# Substitutions in a minibinder against topoisomerase 6 subunit A

The binder covers a largely helical surface with a hydrophobic centre, bordered by loops and charged side chains. This surface belongs to the Topo IIA-type catalytic domain of type 2 DNA topoisomerase 6 subunit A from *Natronomonas pharaonis*, and the 78-residue minibinder meets it with two helices. All structures and binding effects described here are computed, not measured.

Target sequence: TEDEIARERLIELASDFYDQFAEGEVPTMEIPTRTKSNIVFDEDKDVWVYGDRTSTRSANSVRGAQKLLKAIYTIEFLADQLEQGRSSTLRELYYLSESWDEERAQFNDQDESNQLVEDLEIVSKVTREDFHMRPEESGA

Starting binder sequence: SRRREQDARLRALGRAKDMAPRFIVEHIETFEREMRENGDTPEAVRRALALFERAIKERAERYRRAYPQALADVRAEQ

Modelled complex:
Amino acid sequence: TEDEIARERLIELASDFYDQFAEGEVPTMEIPTRTKSNIVFDEDKDVWVYGDRTSTRSANSVRGAQKLLKAIYTIEFLADQLEQGRSSTLRELYYLSESWDEERAQFNDQDESNQLVEDLEIVSKVTREDFHMRPEESGA
Amino acid sequence: SRRREQDARLRALGRAKDMAPRFIVEHIETFEREMRENGDTPEAVRRALALFERAIKERAERYRRAYPQALADVRAEQ
Repeated sequence: TEDEIARERLIELASDFYDQFAEGEVPTMEIPTRTKSNIVFDEDKDVWVYGDRTSTRSANSVRGAQKLLKAIYTIEFLADQLEQGRSSTLRELYYLSESWDEERAQFNDQDESNQLVEDLEIVSKVTREDFHMRPEESGA
Repeated sequence: SRRREQDARLRALGRAKDMAPRFIVEHIETFEREMRENGDTPEAVRRALALFERAIKERAERYRRAYPQALADVRAEQ
């Protein structure tokens, strides 16, 4: 099912990350570049998709390490959300990050959390709905 | 079943998670310390990265065992 696919993709991402530590490597994550030049037409599916160009998030800098830390916490949040059968909005994810046990992993604003979820959708090739992210409700 | 196996993998991942995030925090702290003490220079960045690489290698075996051990433990509980 789509839940099973999403769970497997999160497991794969996290496993790749932990494997880099196990090999003694400075961790990285490759994310398809969201540019017009990296969009290609998939004739079999009759849609536009991201191509092979990627940008690297690397712990070889403070900024890169912070982005990877936030990615790890978000992946683990989504994995736990799927396991427990819960859902959340992007706004709820942002506010929930304030309870995370490391300040450096907390999002500075909602644009940051939105962009990270978008990155994970692209990397994992599933949608935010597959991660149990709900659309925002009006006036609740 | 596939769902049961995925549930085990997700729980094992959660149990193993503290090793990797904690180590990235230590790395950020090392970068910040080196830049504060020695200036924001390429040499300070290289030194901080070298310290991080050494620390990862010293602990690599713990990382190699964390997820498989957690997975074995979760499977035994199911």

Initially, the binder's first helix runs from target Glu4 and Arg7, across Tyr18, Phe21 and Ile72, to Val62 and Arg104. The second lies against target Ala22 and the loop around Gly24. Each round modifies the template, meaning the best design so far.

## 1. D18R

Once D18R is made, the binder is predicted to grip the target more loosely than the template does, though with some doubt. Neither aspartate nor arginine makes a stable contact from this first-helix position. Binder Arg9 loses its salt bridge to target Glu8, a possible cause. The template is unchanged.

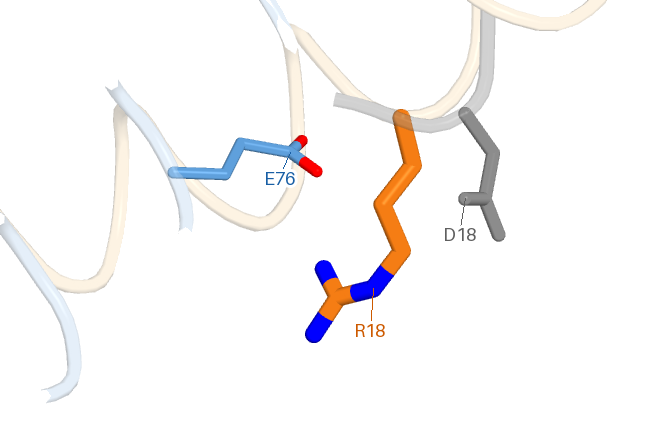
D18R is shown with target Glu76, with the old side chain gray, the new one orange and target residues blue. The close-ups each come from a single predicted structure, whose polar contacts are dashed; the discussion ignores those that don't recur across predictions.

## 2. I24L and F31L

For the I24L/F31L variant, predicted binding strength shrinks. In the template's first helix, Ile24 rests against target Phe17, Ala65 and Leu69, and Phe31 against target Ser61 and Val62. The variant cannot be placed reliably on the target, so its contacts offer no explanation. Neither substitution can be blamed individually, and neither is kept.

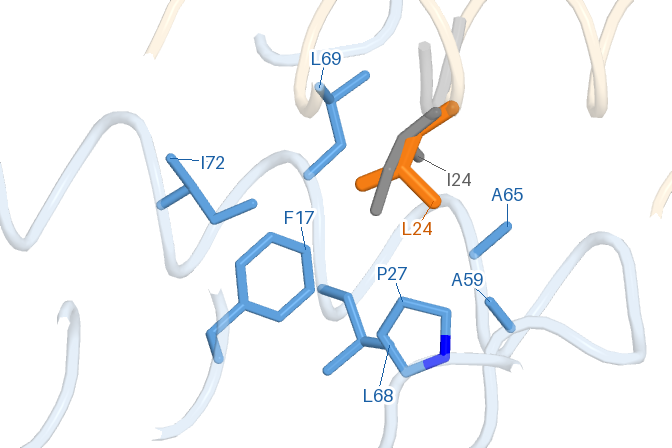
I24L is shown with target residues including Phe17, Ala65 and Leu69.

## 3. I56H

Variant I56H shows essentially no change in computed affinity. Binder Ile56, on the second helix, contacts target Phe21, Gly24, Glu25 and Val26. Histidine gives up Val26 but hydrogen-bonds to the backbone of target Phe21 and Glu25, so polar gains may offset lost packing. The template stands.

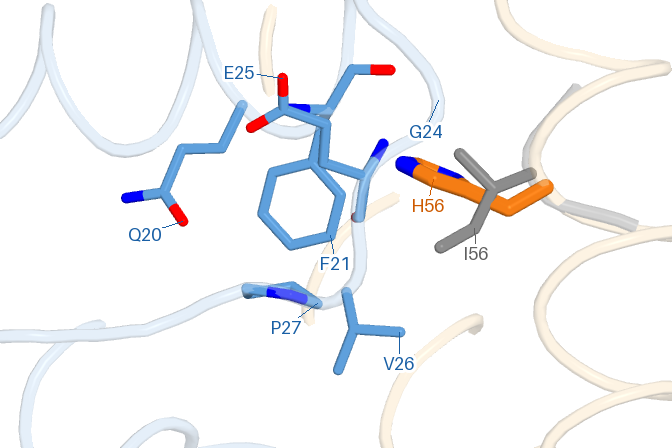
I56H is shown with target Gln20, Phe21 and Gly24 to Pro27.

## 4. K17L, D18R and P21G

With K17L, D18R and P21G in the first helix, the binder is predicted to grip far more tightly than the template does. Binder Lys17 lies against target Glu76, whereas Leu17 sits among target Ala14, Phe17, Tyr18 and Ile72, a hydrophobic patch suited to leucine. Binder Arg18, unlike the aspartate, contacts target Tyr73 and forms salt bridges with Glu76 and Asp101. Binder Gly21 only grazes target Leu69 and Ile72, giving up proline's closer contact with the latter.

Proline disrupts helices, so its removal may help both other side chains settle, which could explain why Arg18 finds partners here but not in round 1. The individual contributions are unresolved. All three substitutions enter the template.

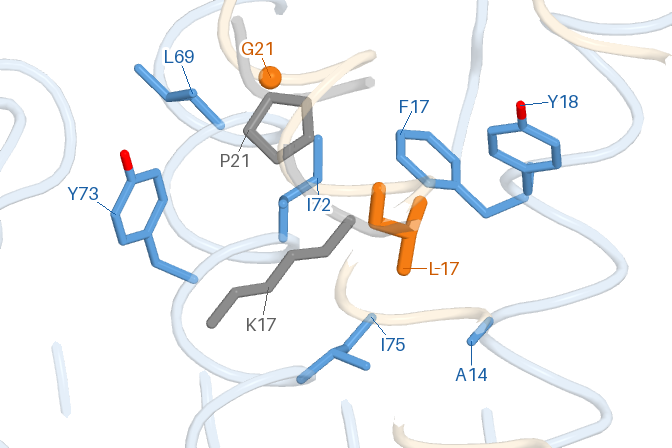
K17L and P21G are shown with target residues including Ala14, Phe17, Tyr18, Leu69 and Ile72.

## 5. I24L and I56A

For the I24L/I56A variant, modelled binding strength grows slightly. Binder Leu24 keeps isoleucine's contacts with target Phe21 and Ala65 and adds Val26. Binder Ala56 withdraws from target Phe21 and Glu25 and just brushes Gly24. The smaller residue may leave leucine room beside this loop, room it perhaps lacks in round 2. Binder Arg22 also gains a hydrogen bond to target Tyr73 and a salt bridge to Asp101. Both substitutions are carried forward.

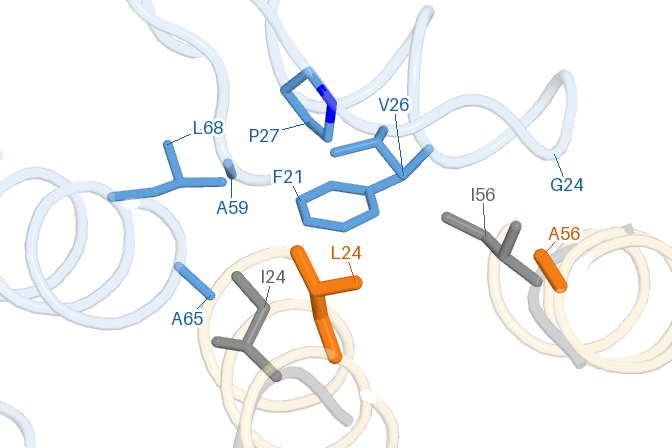
I24L and I56A are shown with target residues including Phe21, Gly24, Val26 and Ala65.

## 6. A16V

Variant A16V gives a slight gain in predicted affinity. Both alanine and valine contact target Tyr18 from the first helix, and the larger valine plausibly covers more of the aromatic ring. A16V joins the template.

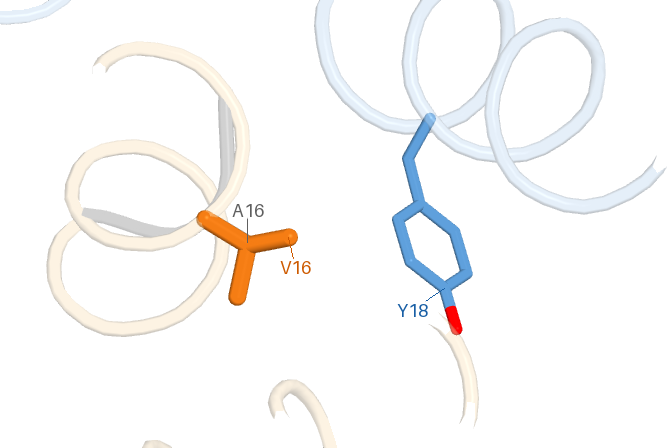
A16V is shown with target Tyr18.

## 7. Y63F

Once Y63F is made, the modelled binder probably holds the target more loosely than the template does. Without its hydroxyl, this second-helix ring still meets target Phe21, and the residue adds an Ala22 contact and a backbone hydrogen bond to Tyr18. Binder Leu17, however, loses target Phe17 and Tyr18. These mixed changes give no clear cause, and the template keeps tyrosine.

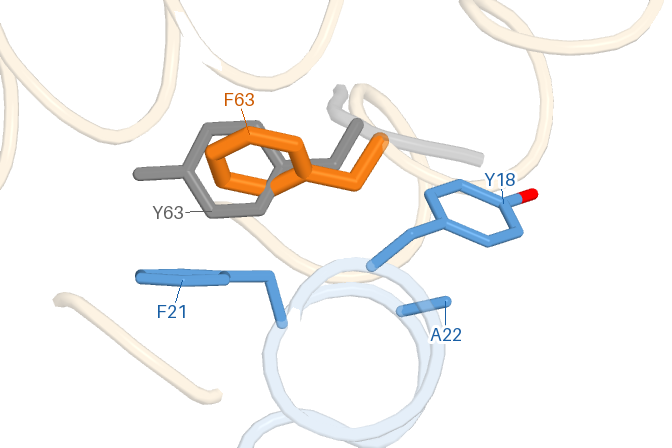
Y63F is shown with target Tyr18, Phe21 and Ala22.

## 8. R15L, K57R and D73E

For the R15L/K57R/D73E variant, predicted binding strength persists. Before and after, binder position 15 in the first helix only skims target Glu76. In the second helix, position 57 stays at the fringe of target Gly24, and position 73 has no lasting partner. Such marginal placement likely explains the indifference. None is adopted.

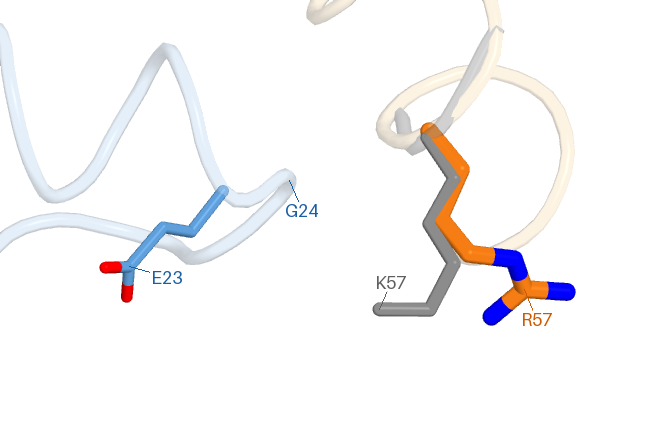
K57R is shown with target Glu23 and Gly24.

## 9. K57R

Variant K57R, on its own, brings no appreciable change in computed affinity. Lysine lightly touches target Glu23 and Gly24, and arginine only Gly24. The positive charge is conserved and forms no salt bridge with the target in either case. The template retains lysine.

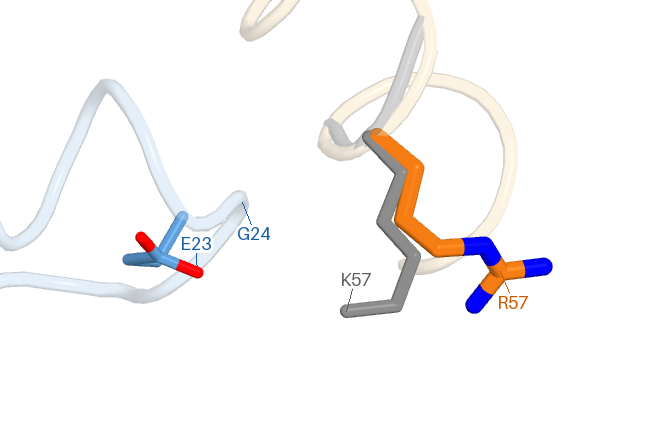
K57R is shown beside target Glu23 and Gly24.

## 10. I28Q

With I28Q, the binder is expected to grip about as tightly as the template does. In the first helix, glutamine preserves isoleucine's contacts with target Asn60, Ser61 and Val62, adding Ala65 and a hydrogen bond to the Ala59 backbone. This partly polar loop edge apparently accepts either chemistry. The substitution is set aside.

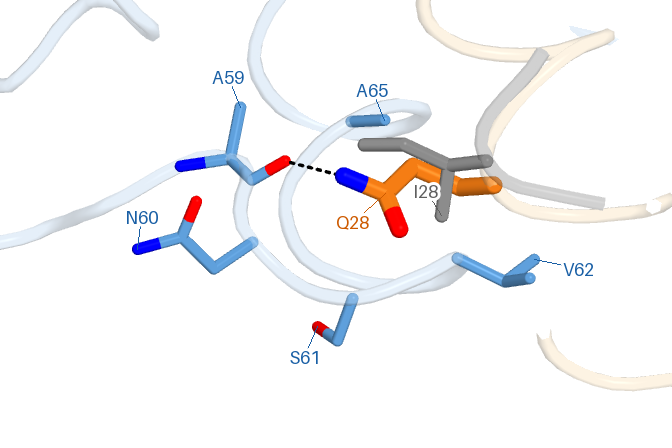
I28Q is shown with target Ala59 to Val62 and Ala65.

## 11. I28T and E32Y

For the I28T/E32Y variant, modelled binding strength holds steady. Binder Thr28 retains only target Val62. One helical turn along, binder Glu32 contacts Val62 and hydrogen-bonds to its backbone, whereas tyrosine lies against target Arg53 and Ser61. The new contacts may compensate for those lost. The template is unchanged.

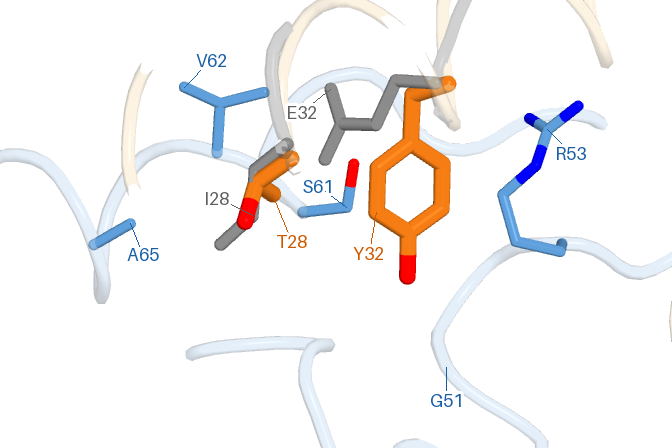
I28T and E32Y are shown near target Arg53, Ser61 and Val62, with the old binder superimposed on the new pose.

## 12. D7E and R9Q

Variant D7E/R9Q leaves predicted affinity about the same. Early in the first helix, Glu7 loses aspartate's salt bridge to target Arg7 and remains near the like-charged target Glu83. Binder Gln9 contacts target Ile11, as arginine does. The bridge seems dispensable, perhaps because water competes for charges at the interface rim. Neither substitution is kept.

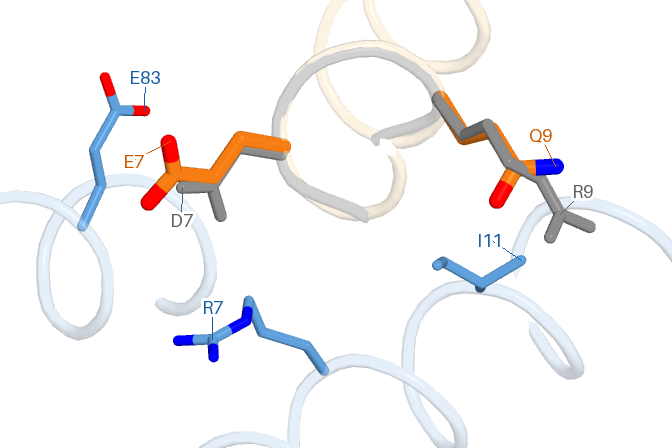
D7E and R9Q are shown with target Arg7, Ile11 and Glu83.

## 13. R2H and G21I

Once R2H and G21I are made, the predicted grip roughly matches the template's. At the binder's amino end, His2 still touches target Glu4 but lacks arginine's salt bridges to Glu4 and Glu8. Binder Ile21 rests against target Leu69, Ile72 and Tyr73, where glycine makes little contact. Added packing may balance the lost charge pairing, or both effects may be small. The template stands.

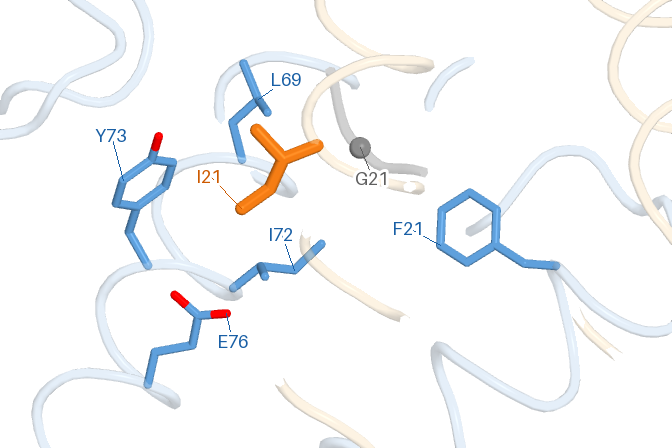
G21I is shown with target residues including Leu69, Ile72 and Tyr73.

## 14. L17I, R22H and V25I

For the L17I/R22H/V25I variant, computed binding strength is maintained. In the first helix, Ile17 keeps leucine's contacts with target Ala14, Phe17, Tyr18 and Ile72, but not Phe21. Binder His22 forfeits arginine's salt bridges to target Asp101 and Glu102. Binder Ile25 keeps target Leu69 and trades Ala65, Gln66 and Arg104 for Glu102. Preserved hydrophobic coverage may matter more than those bridges. None is carried forward.

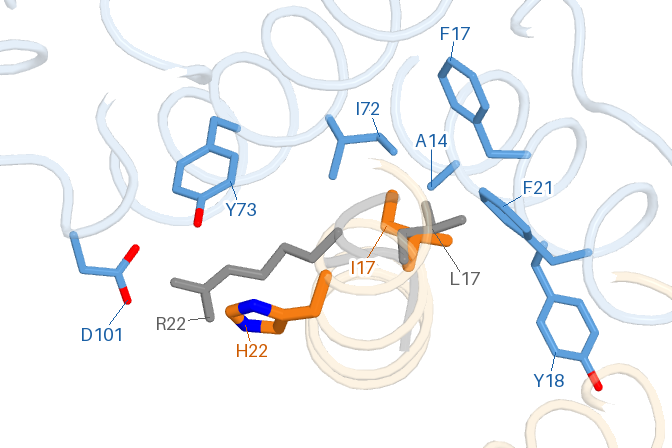
L17I and R22H are shown with target residues including Phe17, Tyr18, Ile72, Tyr73 and Asp101.

## 15. I28A, R62E and Y63F

Variant I28A/R62E/Y63F shows a loss in predicted affinity. Binder Ala28 keeps target Val62 but leaves Asn60 and Ser61. Binder position 62, in the second helix, has no stable contact with either charge, while Phe63 stays against target Phe21 and gains a backbone hydrogen bond to Tyr18. Binder Leu17 loses target Tyr18 and Ile72. Thinner packing may contribute, but the loss cannot be assigned to one substitution. The template is retained.

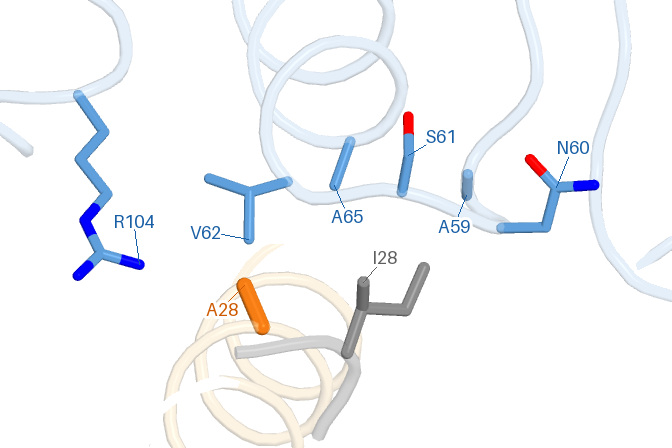
I28A is shown with target residues including Asn60, Ser61 and Val62.

## 16. E32A, A56I and Y63F

With E32A, A56I and Y63F, the binder is predicted to hold on about as tightly as the template does. Binder Ala32 loses target Val62, while Ile56 extends beyond target Gly24 to Phe21, Glu25 and Pro27. Binder Phe63 makes the same contacts as in round 7. Extra packing on the loop may offset costs elsewhere. The template is unchanged.

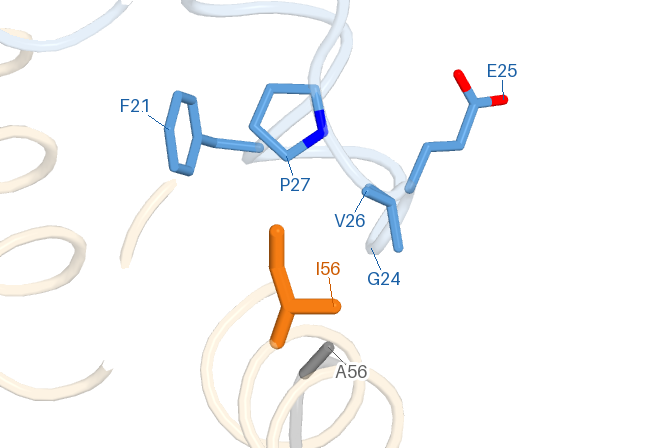
A56I is shown with target Phe21 and Gly24 to Pro27.

## The best design and the target's preferences

The best design is the round 6 template, carrying A16V, K17L, D18R, P21G, I24L and I56A. It is predicted to bind far more strongly than the starting design, and its interface is modelled with confidence.

Final binder sequence: SRRREQDARLRALGRVLRMAGRFLVEHIETFEREMRENGDTPEAVRRALALFERAAKERAERYRRAYPQALADVRAEQ

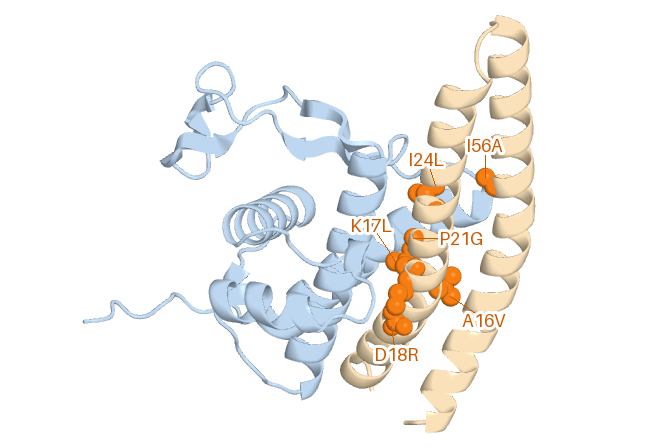
The final complex is shown with the target pale blue, the binder pale orange and side chains that differ from the start as orange spheres.

The predictions favor a first helix with a continuous hydrophobic face, formed by binder positions 10, 13, 16, 17, 20, 24 and 25. Position 17 suits leucine or isoleucine against target Ala14, Phe17, Tyr18 and Ile72, and position 16 slightly prefers valine to alanine. Leucine at 24 is modestly favored together with alanine at 56. Beside this face, binder Arg18 pairs with target Glu76 in the design that also has Leu17 and lacks Pro21. From the second helix, tyrosine at 63 covers target Phe21.

The edges appear more permissive: binder position 28 accepts glutamine, and variants lacking the salt bridges from positions 2, 7 or 22 keep their predicted affinity. The predictions disfavor the starting combination of Lys17, Asp18 and Pro21, the I24L/F31L pair in that background, and I28A/R62E/Y63F. Less certainly, they also disfavor Y63F alone and D18R without its accompanying substitutions.